Researcher: The target is competence protein ComK from Priestia: MTNDEKYQIGLTTKALIPVNDPVHRTKVLDEAGEYMLSKTCKQLLEEACIRELSTFKGSIAAVRKMFPYKQLTPLVINRSQAIIAFPTSSPNDYGCAWIFASHVHTSHTLATVDPTSMLIHFKDGTFIPVKLSYYSLEKSWPERLLFVITV

The starting minibinder is: DEIKKRIYKAVEEIAKEYQKEYKKLLKLAEEKGSEELLEEIYKARADLIQKYYKKLAKDPDKLSDEDYREDYQEEMEKLLKKYRKKLEKLQ

A model of the two together, with the target as the first chain:
Amino acid sequence: MTNDEKYQIGLTTKALIPVNDPVHRTKVLDEAGEYMLSKTCKQLLEEACIRELSTFKGSIAAVRKMFPYKQLTPLVINRSQAIIAFPTSSPNDYGCAWIFASHVHTSHTLATVDPTSMLIHFKDGTFIPVKLSYYSLEKSWPERLLFVITV
Amino acid sequence: DEIKKRIYKAVEEIAKEYQKEYKKLLKLAEEKGSEELLEEIYKARADLIQKYYKKLAKDPDKLSDEDYREDYQEEMEKLLKKYRKKLEKLQ
């Protein structure tokens, strides 16, 4: 295993991007750089939840009980440190990426989202393309951003 | 698809050319304590990048167009110069 396989989700994690590669399953975008990992996005997220004495399923269920999320529910890993990830599609989809809310400028992201171009901009000036449809983004984005702001 | 991947790469390459200067501006804005200018710089750069990403998405033939590349670089340089001047005028 490379040093990259010891990676743990934390305060500097910006995004988890699934990759279709014989060896690697996740590209991690971090303030320190990019990492290619053999674990899936869900495995990394589950491990992060367990380190917080919770589970992926339990954290999603709790958020849905407190807020009107029906799909694209954010995962709260650590509320006090604002380690909160939102999915770009269903968590069961192979193409589901996870974006860490504290690294995204919410007002700027909302203002620059356009139905024909889908980039998410991080506060450090990097950006990634996203595979959200215009319809899904328009319906879901404000609710997720309001959740992030008020939690 | 392959076209969207090439479009993303083209837009990213130009943004990377100016990333060091951009980060220096953000650091200067933080040092001067101007949250308002920090937000303006974030928004202006993101809007410019989105503008050129959208242009390529509408007309992928521009991937090989030197005028497109030069216009993008020129707008980025003007943006960075504008905010450097604004930050230098602060106390």

Modeller: The structures and their effects on binding are all computed predictions, not measurements.

Researcher: The first trial makes two edits in binder helix 2, A46→P and Y53→V. A46 rests against target H108 and H121, and Y53 against target S117 and L119. What happens?

Modeller: Predicted binding is far weaker, with no reliable placement for the binder. Proline may disrupt the helix, but this pair cannot separate the edits.

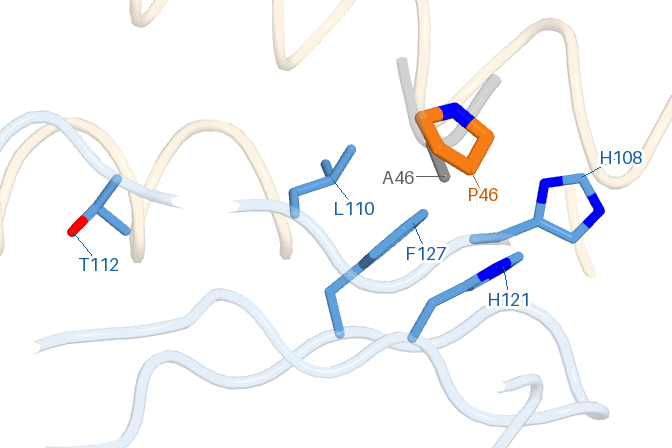
A46→P near target H108 and H121, with the old side chain gray, the new one orange and target residues blue. Dashes in these pictures mark polar contacts in a single prediction; the text follows the consensus of the predictions, so the two can differ.

Researcher: Back on the starting design, what about E39→H with Y53→K? E39 hydrogen-bonds to target H105, and Y53 meets target S117 and L119.

Modeller: The pair gives much weaker predicted binding and an uncertain pose. Losing the hydrogen bond or putting charge beside a leucine could each be responsible.

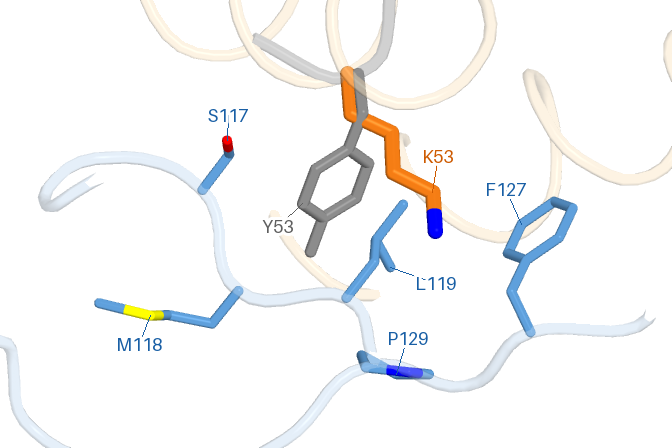
Y53→K laid onto the earlier pose, near target S117 and L119.

Researcher: And A46→P alone, against target H108 and H121?

Modeller: Predicted binding is again far weaker, without a dependable pose. Proline lacks the backbone NH that a helix needs for hydrogen bonding, a likely cause. This edit alone could account for the first trial.

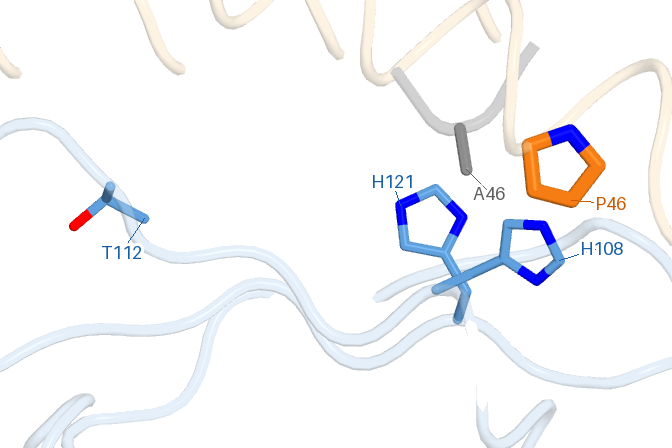
A46→P near target H108, T112 and H121.

Researcher: In helix 1, E12 lies against target F127, while Q19 grazes target D124 and T126. How do E12→V and Q19→R fare?

Modeller: Predicted binding is about the same, so neither is kept. V12 still meets F127. R19 forms a salt bridge and a backbone hydrogen bond with D124, and touches target G125 and T126. The added contacts bring no net benefit.

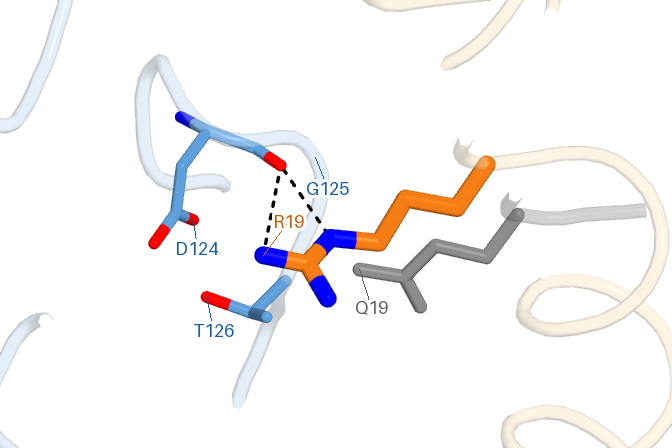
Q19→R beside target D124, G125 and T126.

Researcher: K54 only brushes target D114 and S117. What does K54→R do?

Modeller: It leaves predicted binding essentially unchanged and is not adopted. R54 just skims S117; exchanging positive side chains at the fringe probably matters little.

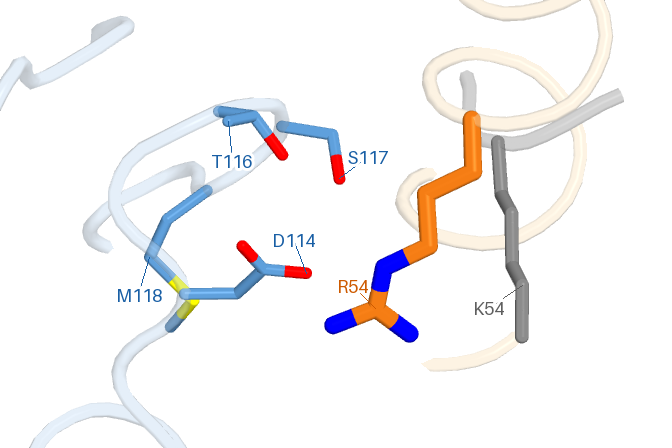
K54→R near target D114 and S117.

Researcher: Next come Y8→F and E39→Y. Y8 touches target F127, I128 and P129 and hydrogen-bonds to the F127 backbone; E39 bonds to target H105.

Modeller: Binding is predicted to be far weaker, and the placement is unreliable. Phenylalanine lacks tyrosine's hydrogen-bonding hydroxyl, and position 39 trades a carboxylate for a bulky ring. Either might matter.

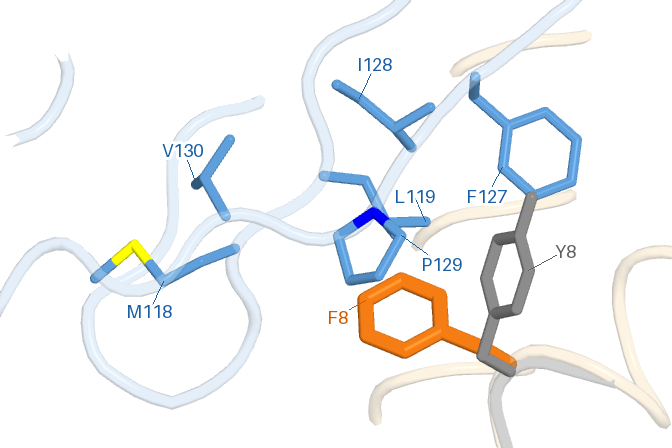
Y8→F laid onto the earlier pose, near target F127, I128 and P129.

Researcher: Q50 sits against target L119. How about Q50→W?

Modeller: Much weaker predicted binding follows, with no trustworthy pose. The large indole may not fit, despite having a nonpolar neighbour.

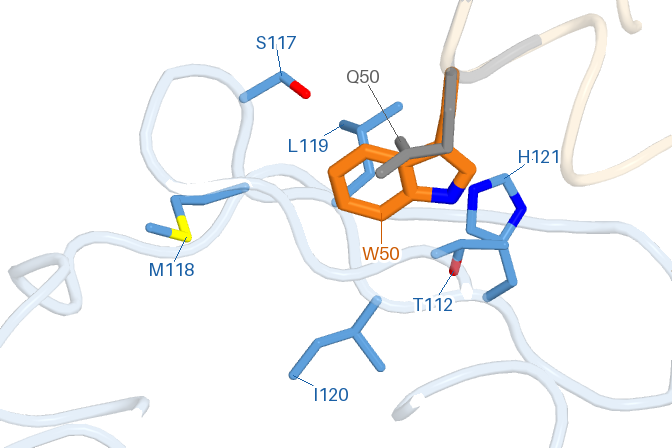
Q50→W laid onto the earlier pose, near target L119 and H121.

Researcher: What about E12→L, where the glutamate meets target F127?

Modeller: Predicted binding becomes far weaker and the pose uncertain. Valine was tolerated here alongside R19, so losing the charge is not an obvious cause. The contacts leave this unexplained.

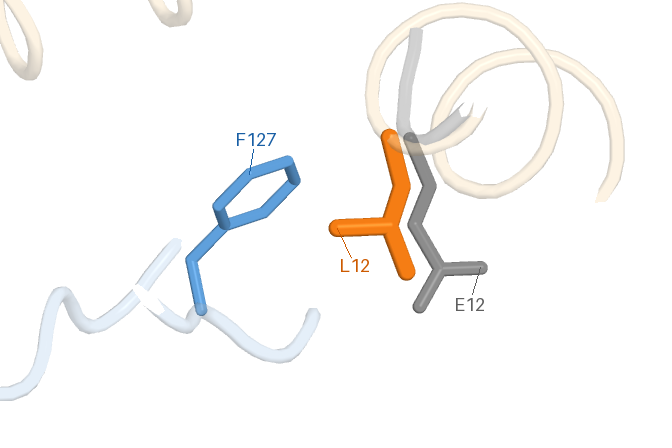
E12→L laid onto the earlier pose, beside target F127.

Researcher: Now take K23→Q and Q50→N. K23 has only a glancing contact with target D124, and Q50 leans on target L119.

Modeller: Predicted binding is stronger, and this becomes the current lead. Binder Q23 and Q19 both hydrogen-bond to the D124 backbone. N50 meets target L110 and hydrogen-bonds to target H121. Neutral amides seem to suit these polar groups, though neither edit can take sole credit.

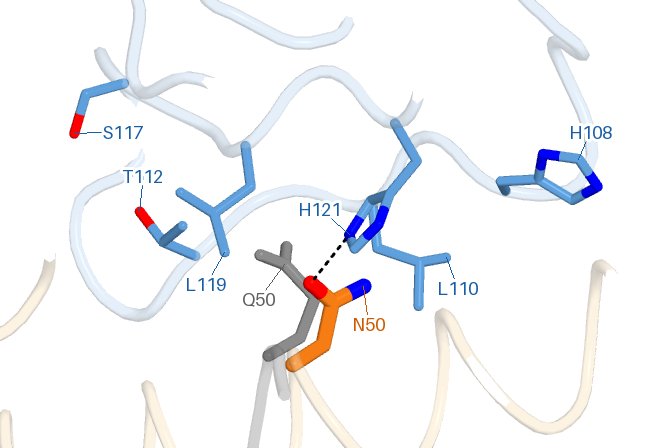
Q50→N among target L110, L119 and H121.

Researcher: On that lead, D1 forms a salt bridge with target K131, and Q23 bonds to the target's D124 backbone. What follows from D1→Y with Q23→H?

Modeller: Predicted binding is much weaker. Y1 finds no stable partner. H23 keeps the backbone bond, but the binder shifts, losing Q19's bond to D124, Y22's contact with target G125 and E39's bond to target H105. The lost salt bridge or the bulkier ring could drive that movement.

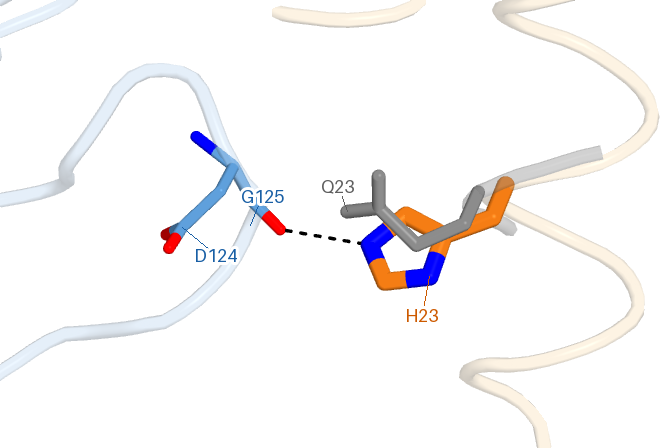
Q23→H beside target D124 and G125.

Researcher: And Y8→A with Q23→I? Y8 bonds to the target's F127 backbone and touches F127 through P129, while Q23 bonds to target D124.

Modeller: Together they make predicted binding far weaker. A8 reaches only P129, I23 hardly meets D124, and binder Q19 loses its bond there. Reduced packing and missing hydrogen bonds probably both contribute.

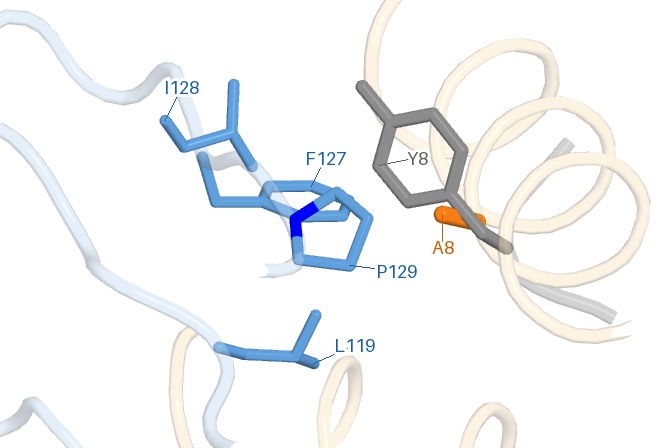
Y8→A near target F127, I128 and P129.

Researcher: I49 nestles against target H121 and F127. What does I49→G give?

Modeller: A large drop, to much weaker predicted binding. G49 scarcely reaches those residues or target L119, and E39's bond to target H105 disappears. Glycine likely leaves a hollow against the rings and may loosen the helix.

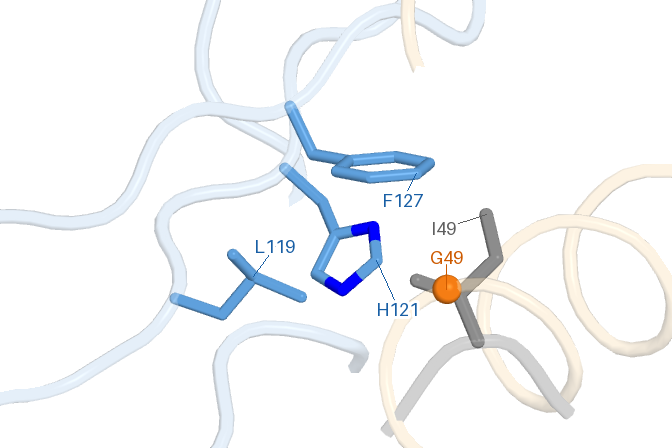
I49→G facing target L119, H121 and F127.

Researcher: In the current lead, Y53 contacts target L119. What about Y53→V alone?

Modeller: Predicted binding comes out stronger, making this the current lead. V53 only grazes L119. Binder Y8 now lies against L119, giving up its contacts with target F127 and I128, including the hydrogen bond. The smaller side chain may make room for Y8, a benefit that proline could have masked in the first trial.

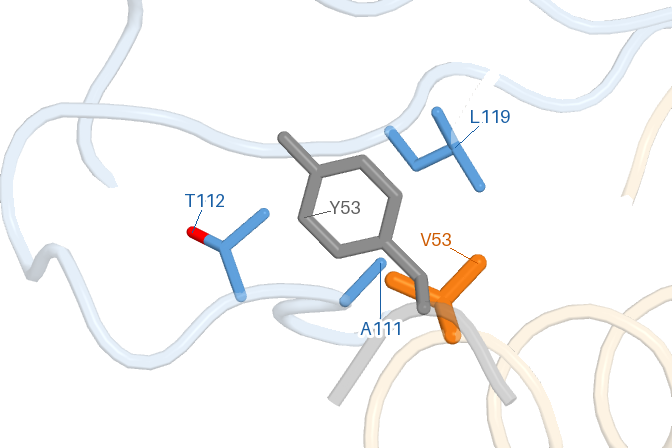
Y53→V near target A111, T112 and L119.

Researcher: With Q23, N50 and V53 in place, A46 touches target H121. How does A46→P fare here?

Modeller: Binding is once more predicted to be far weaker. P46 still meets H121, but binder N50 loses its hydrogen bond there, and Q19 and Y22 lose contacts with target D124. Helix distortion would fit every proline trial.

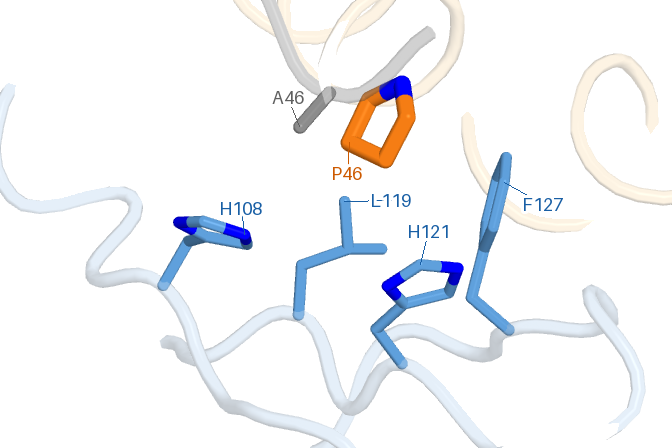
A46→P near target H121 and F127, with the old binder laid onto the new pose.

Researcher: What of K43→Q and I49→V? K43 skims target H105, and I49 sits against target H121 and F127.

Modeller: The result is much weaker predicted binding. Q43 remains marginal and V49 still meets both rings. Binder Y8, E12 and R45 lose contacts with target L119, F127 and G125 respectively, though others form. Valine may underfill the space, but its effect is not isolated.

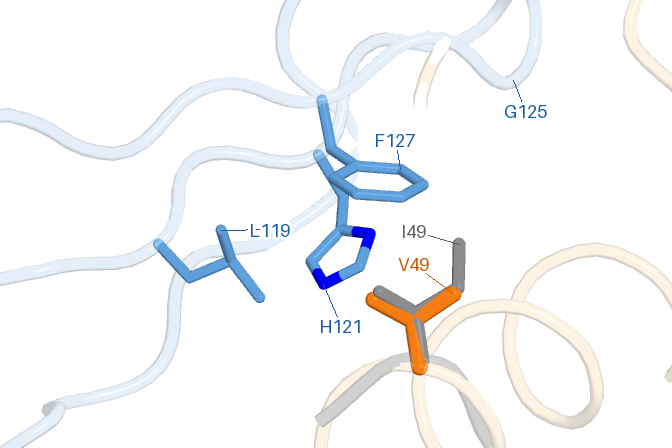
I49→V facing target H121 and F127.

Researcher: And L26→Q with I49→V? L26 lightly touches target K123 and D124, while I49 meets the same two rings.

Modeller: Predicted binding is far weaker here too. Q26 hydrogen-bonds to the target's K123 and G125 backbones, but the pose moves. V49 exchanges H121 for target L119, Y8 leaves L119, and Q19 loses its bond to D124. Shortening I49 is a plausible shared cause, although both valine trials include another edit.

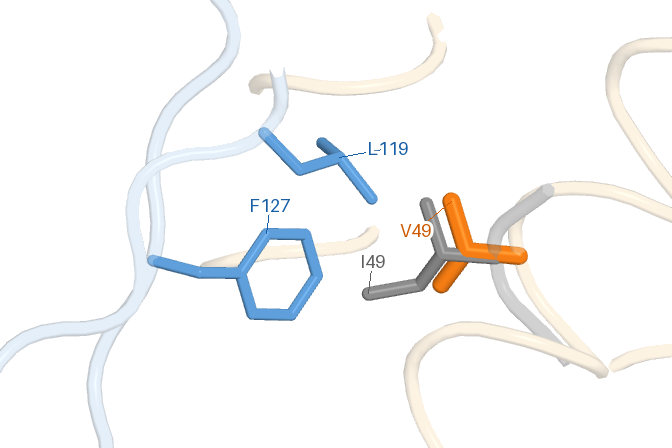
I49→V near target L119 and F127, with the old binder laid onto the new pose.

Researcher: Which design is best overall?

Modeller: The one carrying K23→Q, Q50→N and Y53→V. Its modelled interface is confident, and predicted binding is far stronger than at the start: DEIKKRIYKAVEEIAKEYQKEYQKLLKLAEEKGSEELLEEIYKARADLINKYVKKLAKDPDKLSDEDYREDYQEEMEKLLKKYRKKLEKLQ

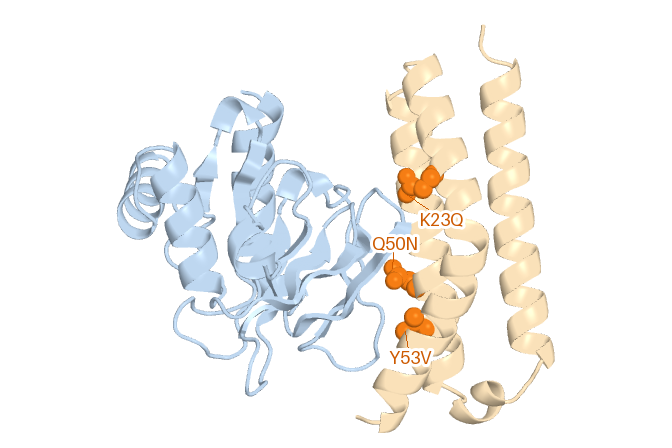
The final complex, target pale blue and binder pale orange, with the changed side chains as orange spheres.

Researcher: What does this target want from a binder?

Modeller: The predictions favor nonpolar packing on its strands and hydrogen bonds around the neighbouring loop. For packing, that means a full-sized isoleucine at binder 49 against target H121 and F127, alanine at 46, and tyrosine at 8 against target L119 and P129, with a small valine at 53. E12 also meets F127.

Among polar contacts, they favor a compact asparagine at 50 for target H121, and glutamines at 19 and 23 for the target's D124 backbone. Binder Y22 and R45 bond to the target's K123 and G125 backbones, Y42 lies against target H105 and K123, and K4 pairs with target D114, though those four were never edited.

The predictions argue against proline at 46, glycine at 49, tryptophan at 50 and leucine at 12. With less certainty, they also disfavor valine at 49 and replacing Y8, Q23 or E39. An added hydrogen bond or salt bridge does not guarantee stronger predicted binding, so check what the rest of the interface gives up.